Mutants of a minibinder against a PduT-like protein

The target is a PduT-like ethanolamine utilization protein from Bacillota, or possibly one domain of it. The site covers two helical stretches and a short loop, where an uncharged patch is bordered by acidic side chains and lysines.

Target sequence: MFRALAIVELNSIAKGMEVADIMIKTSYVEVLTIKHICPGKFMIILNGDVEELNEAVKVIIDLGGKSLIGSYVIPNIHEEIVRALNKRVICNSYDAIGIMEVSSVTMGIVSLDKALKSGTVKLVKLVLGNGIGGKSYYVLTGSVSSVEEALKSAENVIEGKKLINKVIIPSPSEELLKSVF

Starting binder, 63 residues: MPLLRLQGREYTPEQTRILLDMFRRMLARRGKRVVLRDDGRYYVVNERGEETPLDDEVASFRQ

The two are predicted to dock like this:
Amino acid sequence: MFRALAIVELNSIAKGMEVADIMIKTSYVEVLTIKHICPGKFMIILNGDVEELNEAVKVIIDLGGKSLIGSYVIPNIHEEIVRALNKRVICNSYDAIGIMEVSSVTMGIVSLDKALKSGTVKLVKLVLGNGIGGKSYYVLTGSVSSVEEALKSAENVIEGKKLINKVIIPSPSEELLKSVF
Amino acid sequence: MPLLRLQGREYTPEQTRILLDMFRRMLARRGKRVVLRDDGRYYVVNERGEETPLDDEVASFRQ
């Protein structure tokens, strides 16, 4: 009957994308908004029955692990807020996407170059420093095996502890693709 | 513990544990339970004893 809103923030874009895709595929709740925000945070906004949202938030907390910044549930959310947030865009489907999150721009570019030279992936997005606290991330697409191989090659050239997260999302949801691209 | 495979995606052991706990709680409120069968797959059993593969049940959540 009464609908609620949950707001979740994560301190990892790649983990946030993974968690969002899992929740889109496995829960009763609607994912209204998925976006990265400054400084280098990832935000997921969910709408649904309060009981289902409380369950979804518990799962997000566990899936997000140490990347979770916080969560907040607003019961009986005003409908105008939901309408303002519920803006949908249809995206093309992809076989898989690979997301690499790196703590420096230099290692981001170096590792991306290695990944692309593996030959069977395409660059979908590259973000360097601006708006994400000096981090970089990139999104690759291809078959699951091609993305796995490309990201493994990229990981092997990243010096020190500069890899933040590496994530592969097979059959990424359209909602995620629209929000990220 | 057999890993979850839903809509062609296989989940990690940790993700499997987390998601199965969620499914068990959500389905219990609807009078349903999750069981593991000898084929290594998960099924949903309703109050009448009828079984549906968990993958099919989850796919219906967004309908």
């Amino acid at each position: 009957m009464f609908r609620a809103l949950a707001i979740v923030e994560l301190n990892s874009i790649a983990k946030g994308m993974e968690v969002a895709d899992i929740m889109i595929k496995t829960s009763y709740v609607e994912v209204l908004t998925i976006k990265h925000i400054c400084p280098g945070k990832f935000m997921i906004i969910l709408n649904g029955d309060v009981e289902e949202l409380n369950e979804a938030v518990k799962v997000i907390i566990d899936l997000g692990g140490k990347s979770l910044i916080g969560s907040y549930v607003i019961p009986n959310i005003h409908e105008e807020i939901v309408r303002a947030l519920n803006k949908r865009v249809i995206c093309n489907s992809y076989d898989a996407i690979g997301i690499m999150e790196v703590s420096s721009v230099t290692m981001g570019i170096v590792s991306l170059d290695k990944a692309l030279k593996s030959g069977t992936v395409k660059l979908v997005k590259l973000v360097l420093g601006n708006g994400i606290g000096g981090k970089s991330y990139y999104v690759l697409t291809g078959s699951v095996s091609s993305v796995e191989e490309a990201l493994k090659s990229a990981e092997n050239v990243i010096e020190g502890k500069k890899l933040i997260n590496k994530v592969i999302i097979p059959s990424p949801s359209e909602e995620l693709l629209k929000s990220v691209f | 513990m057999p890993l979850l495979r839903l809509q062609g995606r296989e989940y990690t052991p940790e993700q499997t544990r987390i998601l199965l706990d969620m499914f068990r709680r959500m389905l219990a409120r609807r009078g349903k339970r999750v069981v593991l069968r000898d084929d290594g797959r998960y099924y949903v059993v309703n109050e009448r004893g009828e079984e549906t593969p968990l993958d099919d049940e989850v796919a219906s959540f967004r309908q």

All structures and outcomes here are computed, with each mutant's effect inferred from a predicted complex and never measured.

At the start, the binder's first helix lays I18, L19 and M22 across a patch that includes target I22, T26, V59 and L63, while its R25, R29 and R30 pair with the target acids E52 and E55. From the second helix, binder F61 covers target T26, S27 and Y28. Each mutant is built on the current lead, initially this design, and compared with it. All mutations are in the binder.

Note on L6M with V58L: predicted binding goes down. Binder L6, in a loop, only grazes target T26, and V58, in the second helix, grazes target K25 and T26. The mutant cannot be placed reliably on the target, and such light contacts do not explain the loss. The starting design remains the current lead.

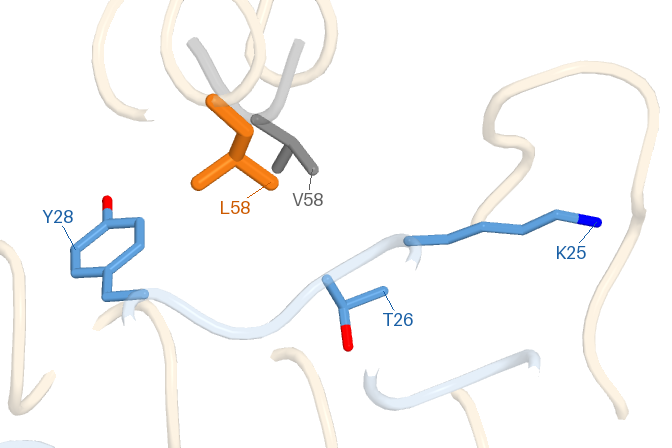
V58L near target K25, T26 and Y28, with the old side chain gray, the new one orange and target residues blue. Throughout, dashed lines are the polar contacts of just the one model drawn; the discussion ignores those that don't recur across predictions.

Under the R9Q and E57F variant, interaction with the target is expected to be favoured. Binder loop residue R9 forms salt bridges with target E18 and D21 but sits close to the positive target K25. Neutral Q9 hydrogen bonds to that lysine instead. Binder position 57, in the second helix, has no lasting target contact before or after. Relief of repulsion is a plausible cause, though neither mutation is tested alone. Both are carried into the current lead.

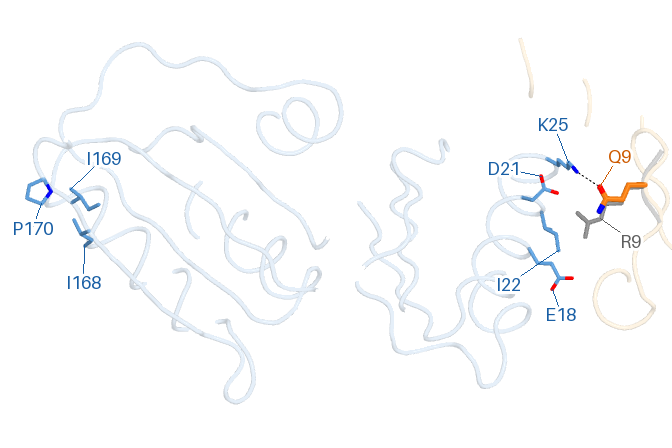
R9Q beside target E18, D21, I22 and K25.

The Q15L and R62V variant is predicted to bind the target far worse. In the current lead, Q15 of the first helix rests against target I22 and L63, while R62 of the second lies along target K25 and hydrogen bonds to the backbone of target I24 and S27. A valine side chain cannot make those bonds, which may matter, but the mutant gives no dependable structure to check.

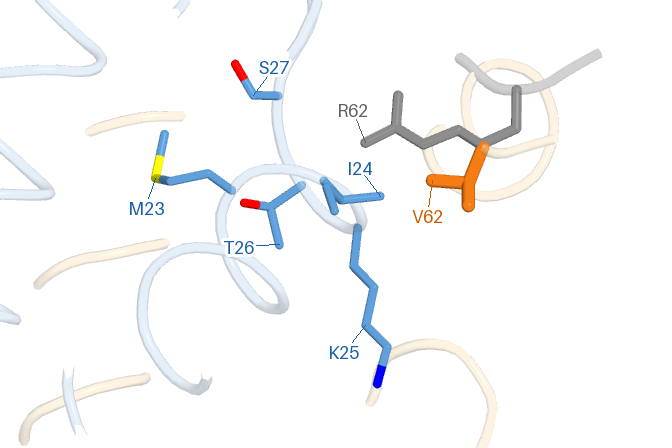
R62V near target I24, K25 and S27.

Here M26L with R30N is examined. Modelled binding to the target is diminished by the pair. In the first helix, binder M26 brushes target Y28, and L26 brushes target E55 instead. Binder R30 has a salt bridge to target E52, whereas the shorter, neutral N30 finds no consistent partner. Losing that charge pair is a likely cost, and binder R62 also loses its bond to the target S27 backbone.

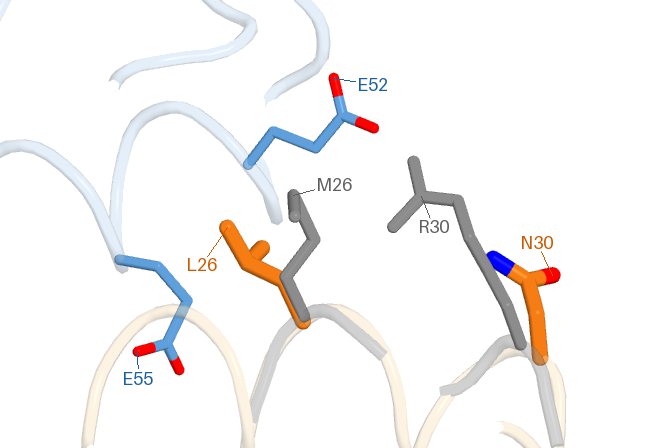
M26L and R30N near target E52 and E55, with the old binder laid onto the new pose.

Per the model, binding after E10L and M22Y moves sharply upward from the current lead. Binder M22, in the first helix, sits against target T26 and V59. Y22 keeps the V59 contact, extends to target S27 and E55, and hydrogen bonds to the backbone of target Y28. Binder M26 also settles against Y28, although binder R25 now lies near the like charge of target K58. Binder loop position 10 makes no lasting contact in either form. Tyrosine seems suited here, offering a broad ring and a hydroxyl for the backbone, but a contribution from L10 cannot be excluded. Both mutations join the current lead.

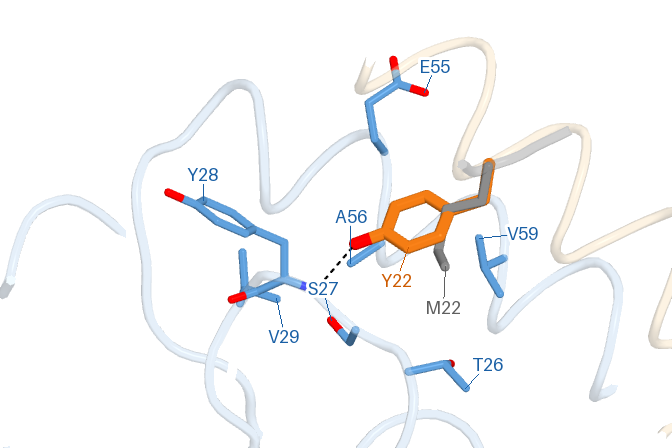
M22Y among target T26, S27, Y28, E55 and V59.

Where L6F and L19N are made, this binder's predicted affinity falls steeply. Binder L6 only skims target T26, but L19, in the first helix, presses against target I22 and T26. The mutant has no trustworthy placement. Asparagine may be too polar for this patch, since burying an amide without hydrogen bond partners is costly.

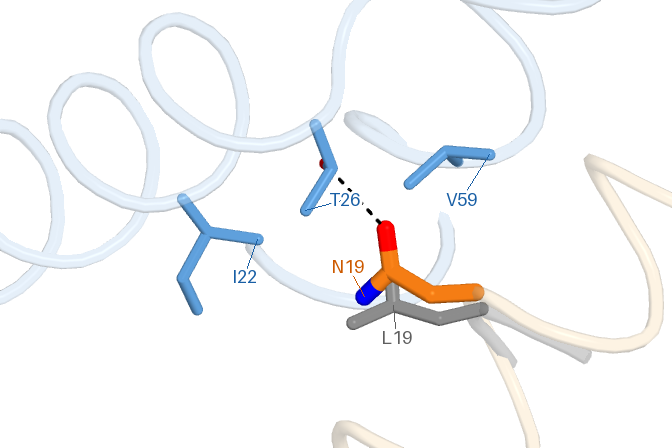
L19N near target I22, T26 and V59.

Note on Y22N with R29Q: computed binding goes down a long way. Asparagine lacks the reach and ring surface with which binder Y22 spans target S27, E55 and V59. Glutamine lacks the charge that pairs binder R29 with target E52 and E55. The first helix presumably loses both holds at once, though the mutant's arrangement is too uncertain to confirm this.

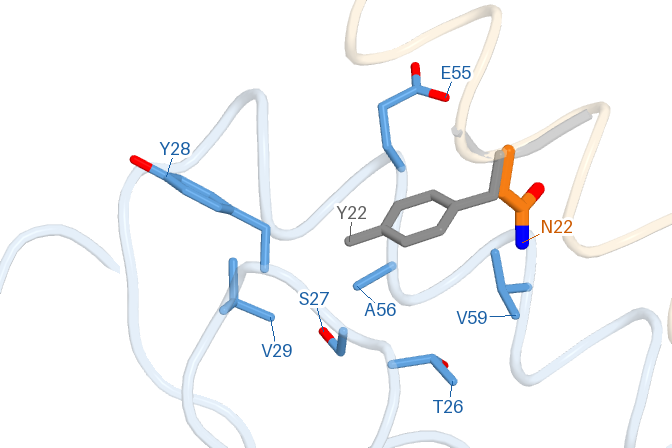
Y22N among target S27, Y28, E55 and V59, with the mutant laid onto the earlier design's pose.

Under the R29K and F61W variant, interaction with the target is predicted to be disfavoured. Binder K29 stays positive but only brushes target E51 and E55, without the salt bridges of R29. Binder W61 keeps contact with target S27 and Y28 and bonds to the S27 backbone, but leaves target T26. Binder R62 loses the hydrogen bond it makes to the target K25 backbone in the current lead. Arginine's reach and forked tip may matter as well as its charge.

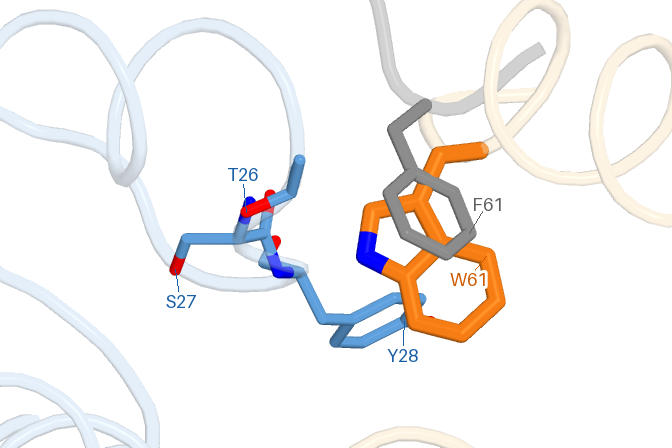
F61W beside target T26, S27 and Y28, with the old binder laid onto the new pose.

The I18R and F61Y variant is expected to bind the target much worse. In the first helix, binder R18 gains a salt bridge to target D62 but gives up the contact I18 has with target V59. Binder Y61 keeps the phenylalanine's contacts and adds a hydrogen bond to the target T26 backbone. The contacts alone do not explain so large a drop. Perhaps the new polar groups cost more to strip of water than their bonds repay.

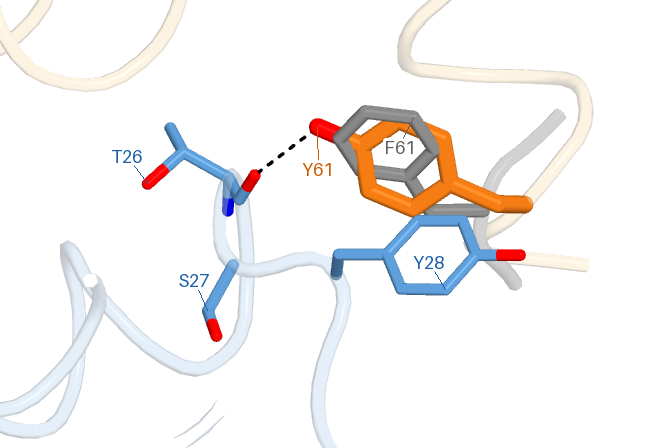
F61Y beside target T26, S27 and Y28.

Here V58N with F61I is examined. Predicted binding is diminished by these second-helix mutations. Binder N58 gains a hydrogen bond to the target K25 backbone, but I61 reaches only target Y28, where the ring also covers T26 and S27. Binder R29 loses its salt bridge to target E52, and binder R62 its backbone bond. The new bond apparently does not make up for these losses.

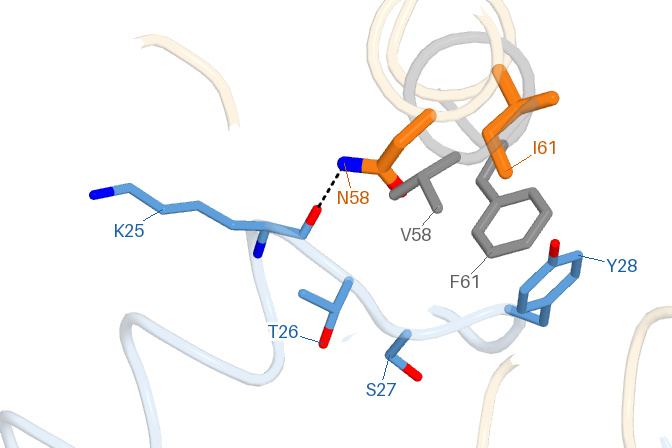
F61I and V58N along target K25, T26, S27 and Y28.

Per the model, binding after Q9D and L19M moves far downward, and the complex is too uncertain to read. Aspartate in the binder loop could pair with target K25, the partner of Q9, but might be repelled by target E18 and D21. Flexible methionine may also fit target I22 and T26 less snugly than binder L19 does. Either mutation could be responsible.

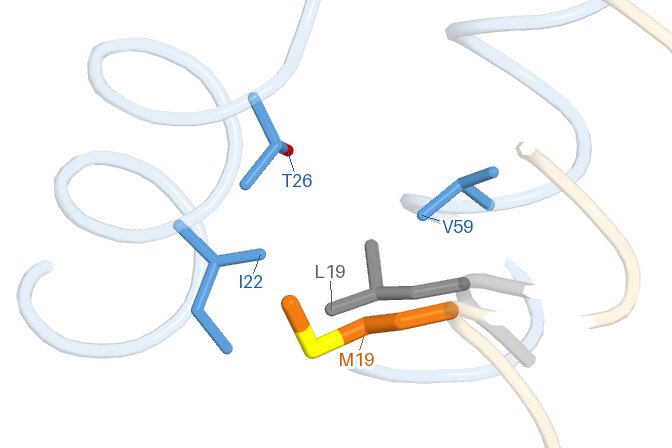
L19M near target I22, T26 and V59.

Where F23L and K32L are made, modelled affinity drops heavily. Binder position 23, in the first helix, only grazes target T26 with either side chain, and loop position 32 has no regular target partner. Elsewhere, binder Q15, I18 and L19 lose contact with target I22, V59 and T26 respectively. This suggests an indirect effect on how the first helix is seated.

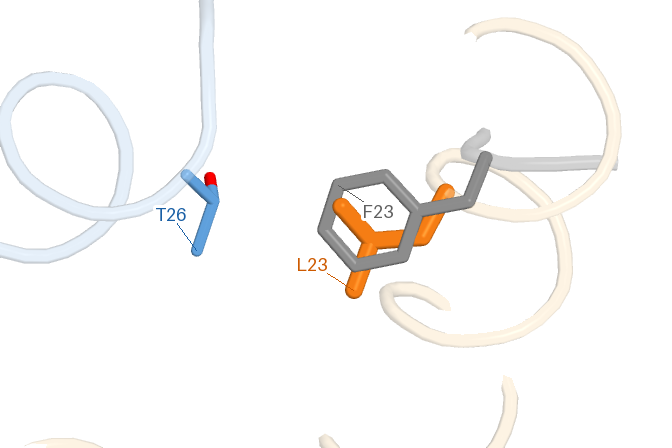
F23L beside target T26.

Note on Y22F with M26E: predicted binding goes down sharply. Binder F22 still lies against target S27, E55 and V59, but has no hydroxyl to bond with the target Y28 backbone. Binder E26 trades methionine's contact with Y28 for a place beside the negative target E52 and E55, and binder R29 loses its bridge to E52. Both the missing bond and the repulsion may contribute.

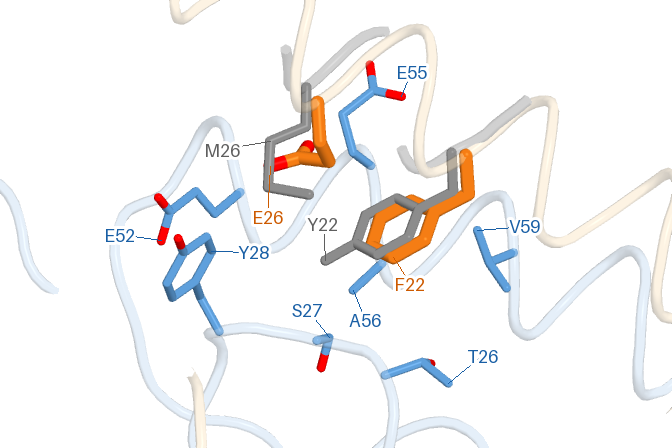
Y22F and M26E among target S27, Y28, E52, E55 and V59.

Under the F61H and R62Q variant, interaction is expected to be strongly disfavoured. The smaller, more polar binder H61 retains target Y28 but loses T26 and S27. Binder Q62 rests against target K25 without arginine's backbone hydrogen bond, and the bridge from binder R29 to target E52 also disappears. The second helix appears to lose much of its grip.

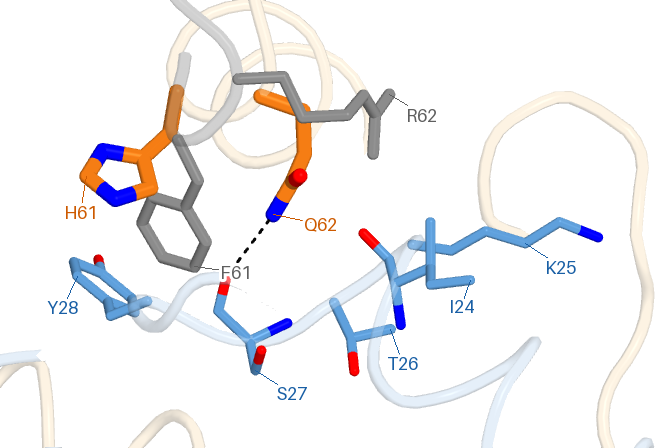
R62Q and F61H along target I24 to Y28.

The F23R and R25A variant binds the target far worse, according to the prediction. Alanine at binder position 25 removes a repulsion from target K58, but also a salt bridge to target E55. Arginine replaces binder F23, which has only a glancing contact with target T26 and may help support the first helix. No reliable complex emerges, so both explanations stay tentative.

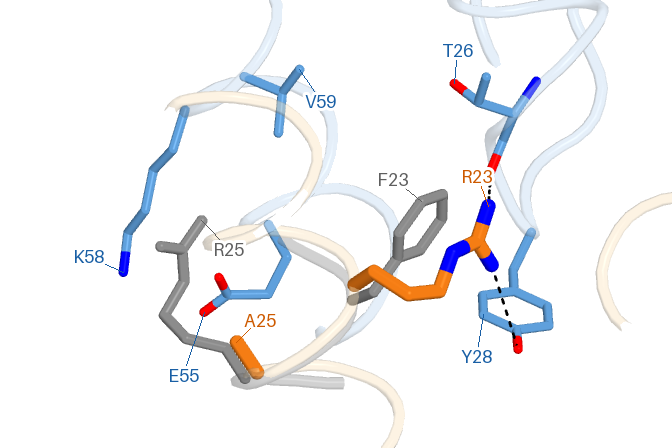
F23R and R25A near target T26, Y28, E55 and K58.

Here F23D with R62Y is examined. Computed binding is greatly diminished. Binder D23 gains contact and a hydrogen bond with target Y28, while binder Y62 lies against target S27 and gives up the bond to the K25 backbone. As in the mutant containing F23L, binder Q15, I18 and L19 lose target I22, V59 and T26. The recurrence suggests that F23 helps position its helix.

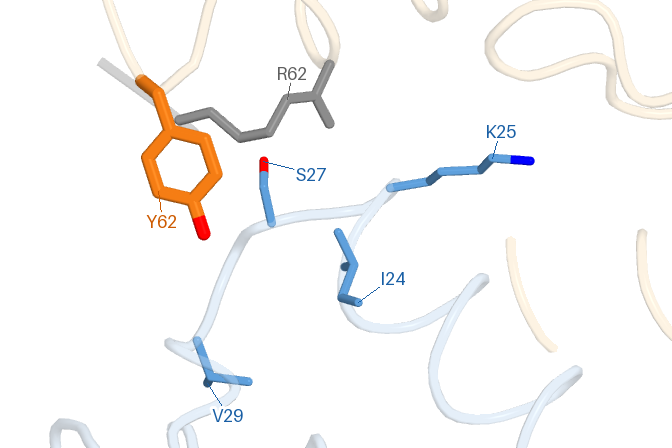
R62Y near target I24, K25, S27 and V29.

Per the model, binding after Y22W and R25F moves downward. Binder W22 adds contacts with target M23 and A56, and bonds to target S27 and the T26 backbone instead of the Y28 backbone. Binder F25 lies against target E52 and E55 but cannot form arginine's salt bridge. Binder R29 gains a bridge to target D49, yet binder Q15 loses target I22, L19 loses target T26, and R62 loses its backbone bond. The bulky rings may gain local contact at the expense of the wider fit.

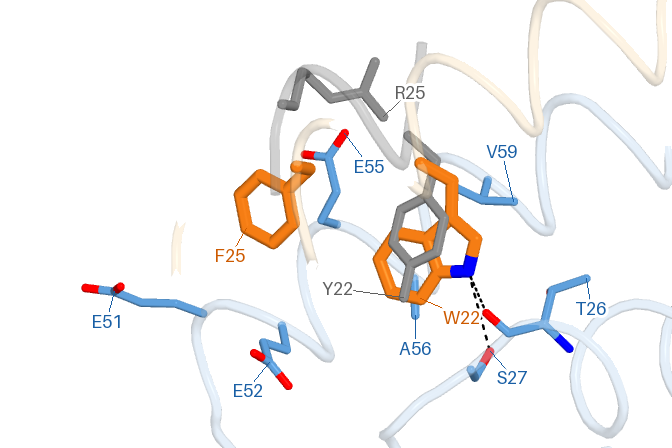
Y22W and R25F among target T26, S27, E52, E55, A56 and V59.

The best design overall is the current lead, carrying R9Q, E10L, M22Y and E57F. It is predicted to bind far better than the starting design, and its interface is modelled with confidence.

Final sequence: MPLLRLQGQLYTPEQTRILLDYFRRMLARRGKRVVLRDDGRYYVVNERGEETPLDDFVASFRQ

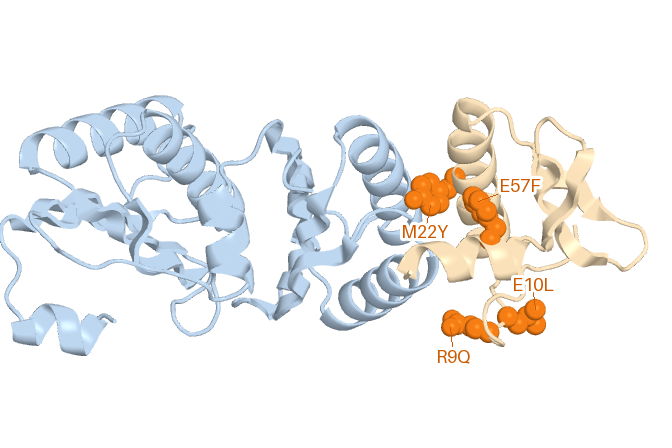
The final complex, with the target pale blue, the binder pale orange and the side chains that differ from the start as orange spheres.

Because mutations come in pairs, preferences at single positions are inferences. The predictions favour a helix that sets nonpolar I18 and L19 against target I22, T26, V59 and L63, with binder Y11 and Q15 also meeting I22. They favour tyrosine at binder position 22, reaching from target V59 to the Y28 backbone, and methionine at 26 against Y28. Arginines at binder positions 25, 29 and 30 complement target E52 and E55, while neutral glutamine at 9 suits the mixed charges around target K25. On the second helix, phenylalanine at 61 covers target T26 to Y28, and arginine at 62 holds the target backbone.

The predictions argue against polar replacements at binder positions 18 and 19, acids near the target's acidic residues, smaller, larger or more polar substitutes for binder F61, and removal of binder F23 despite its light contact. Above all, they favour keeping both helices seated over adding a hydrogen bond or salt bridge at the cost of existing contacts.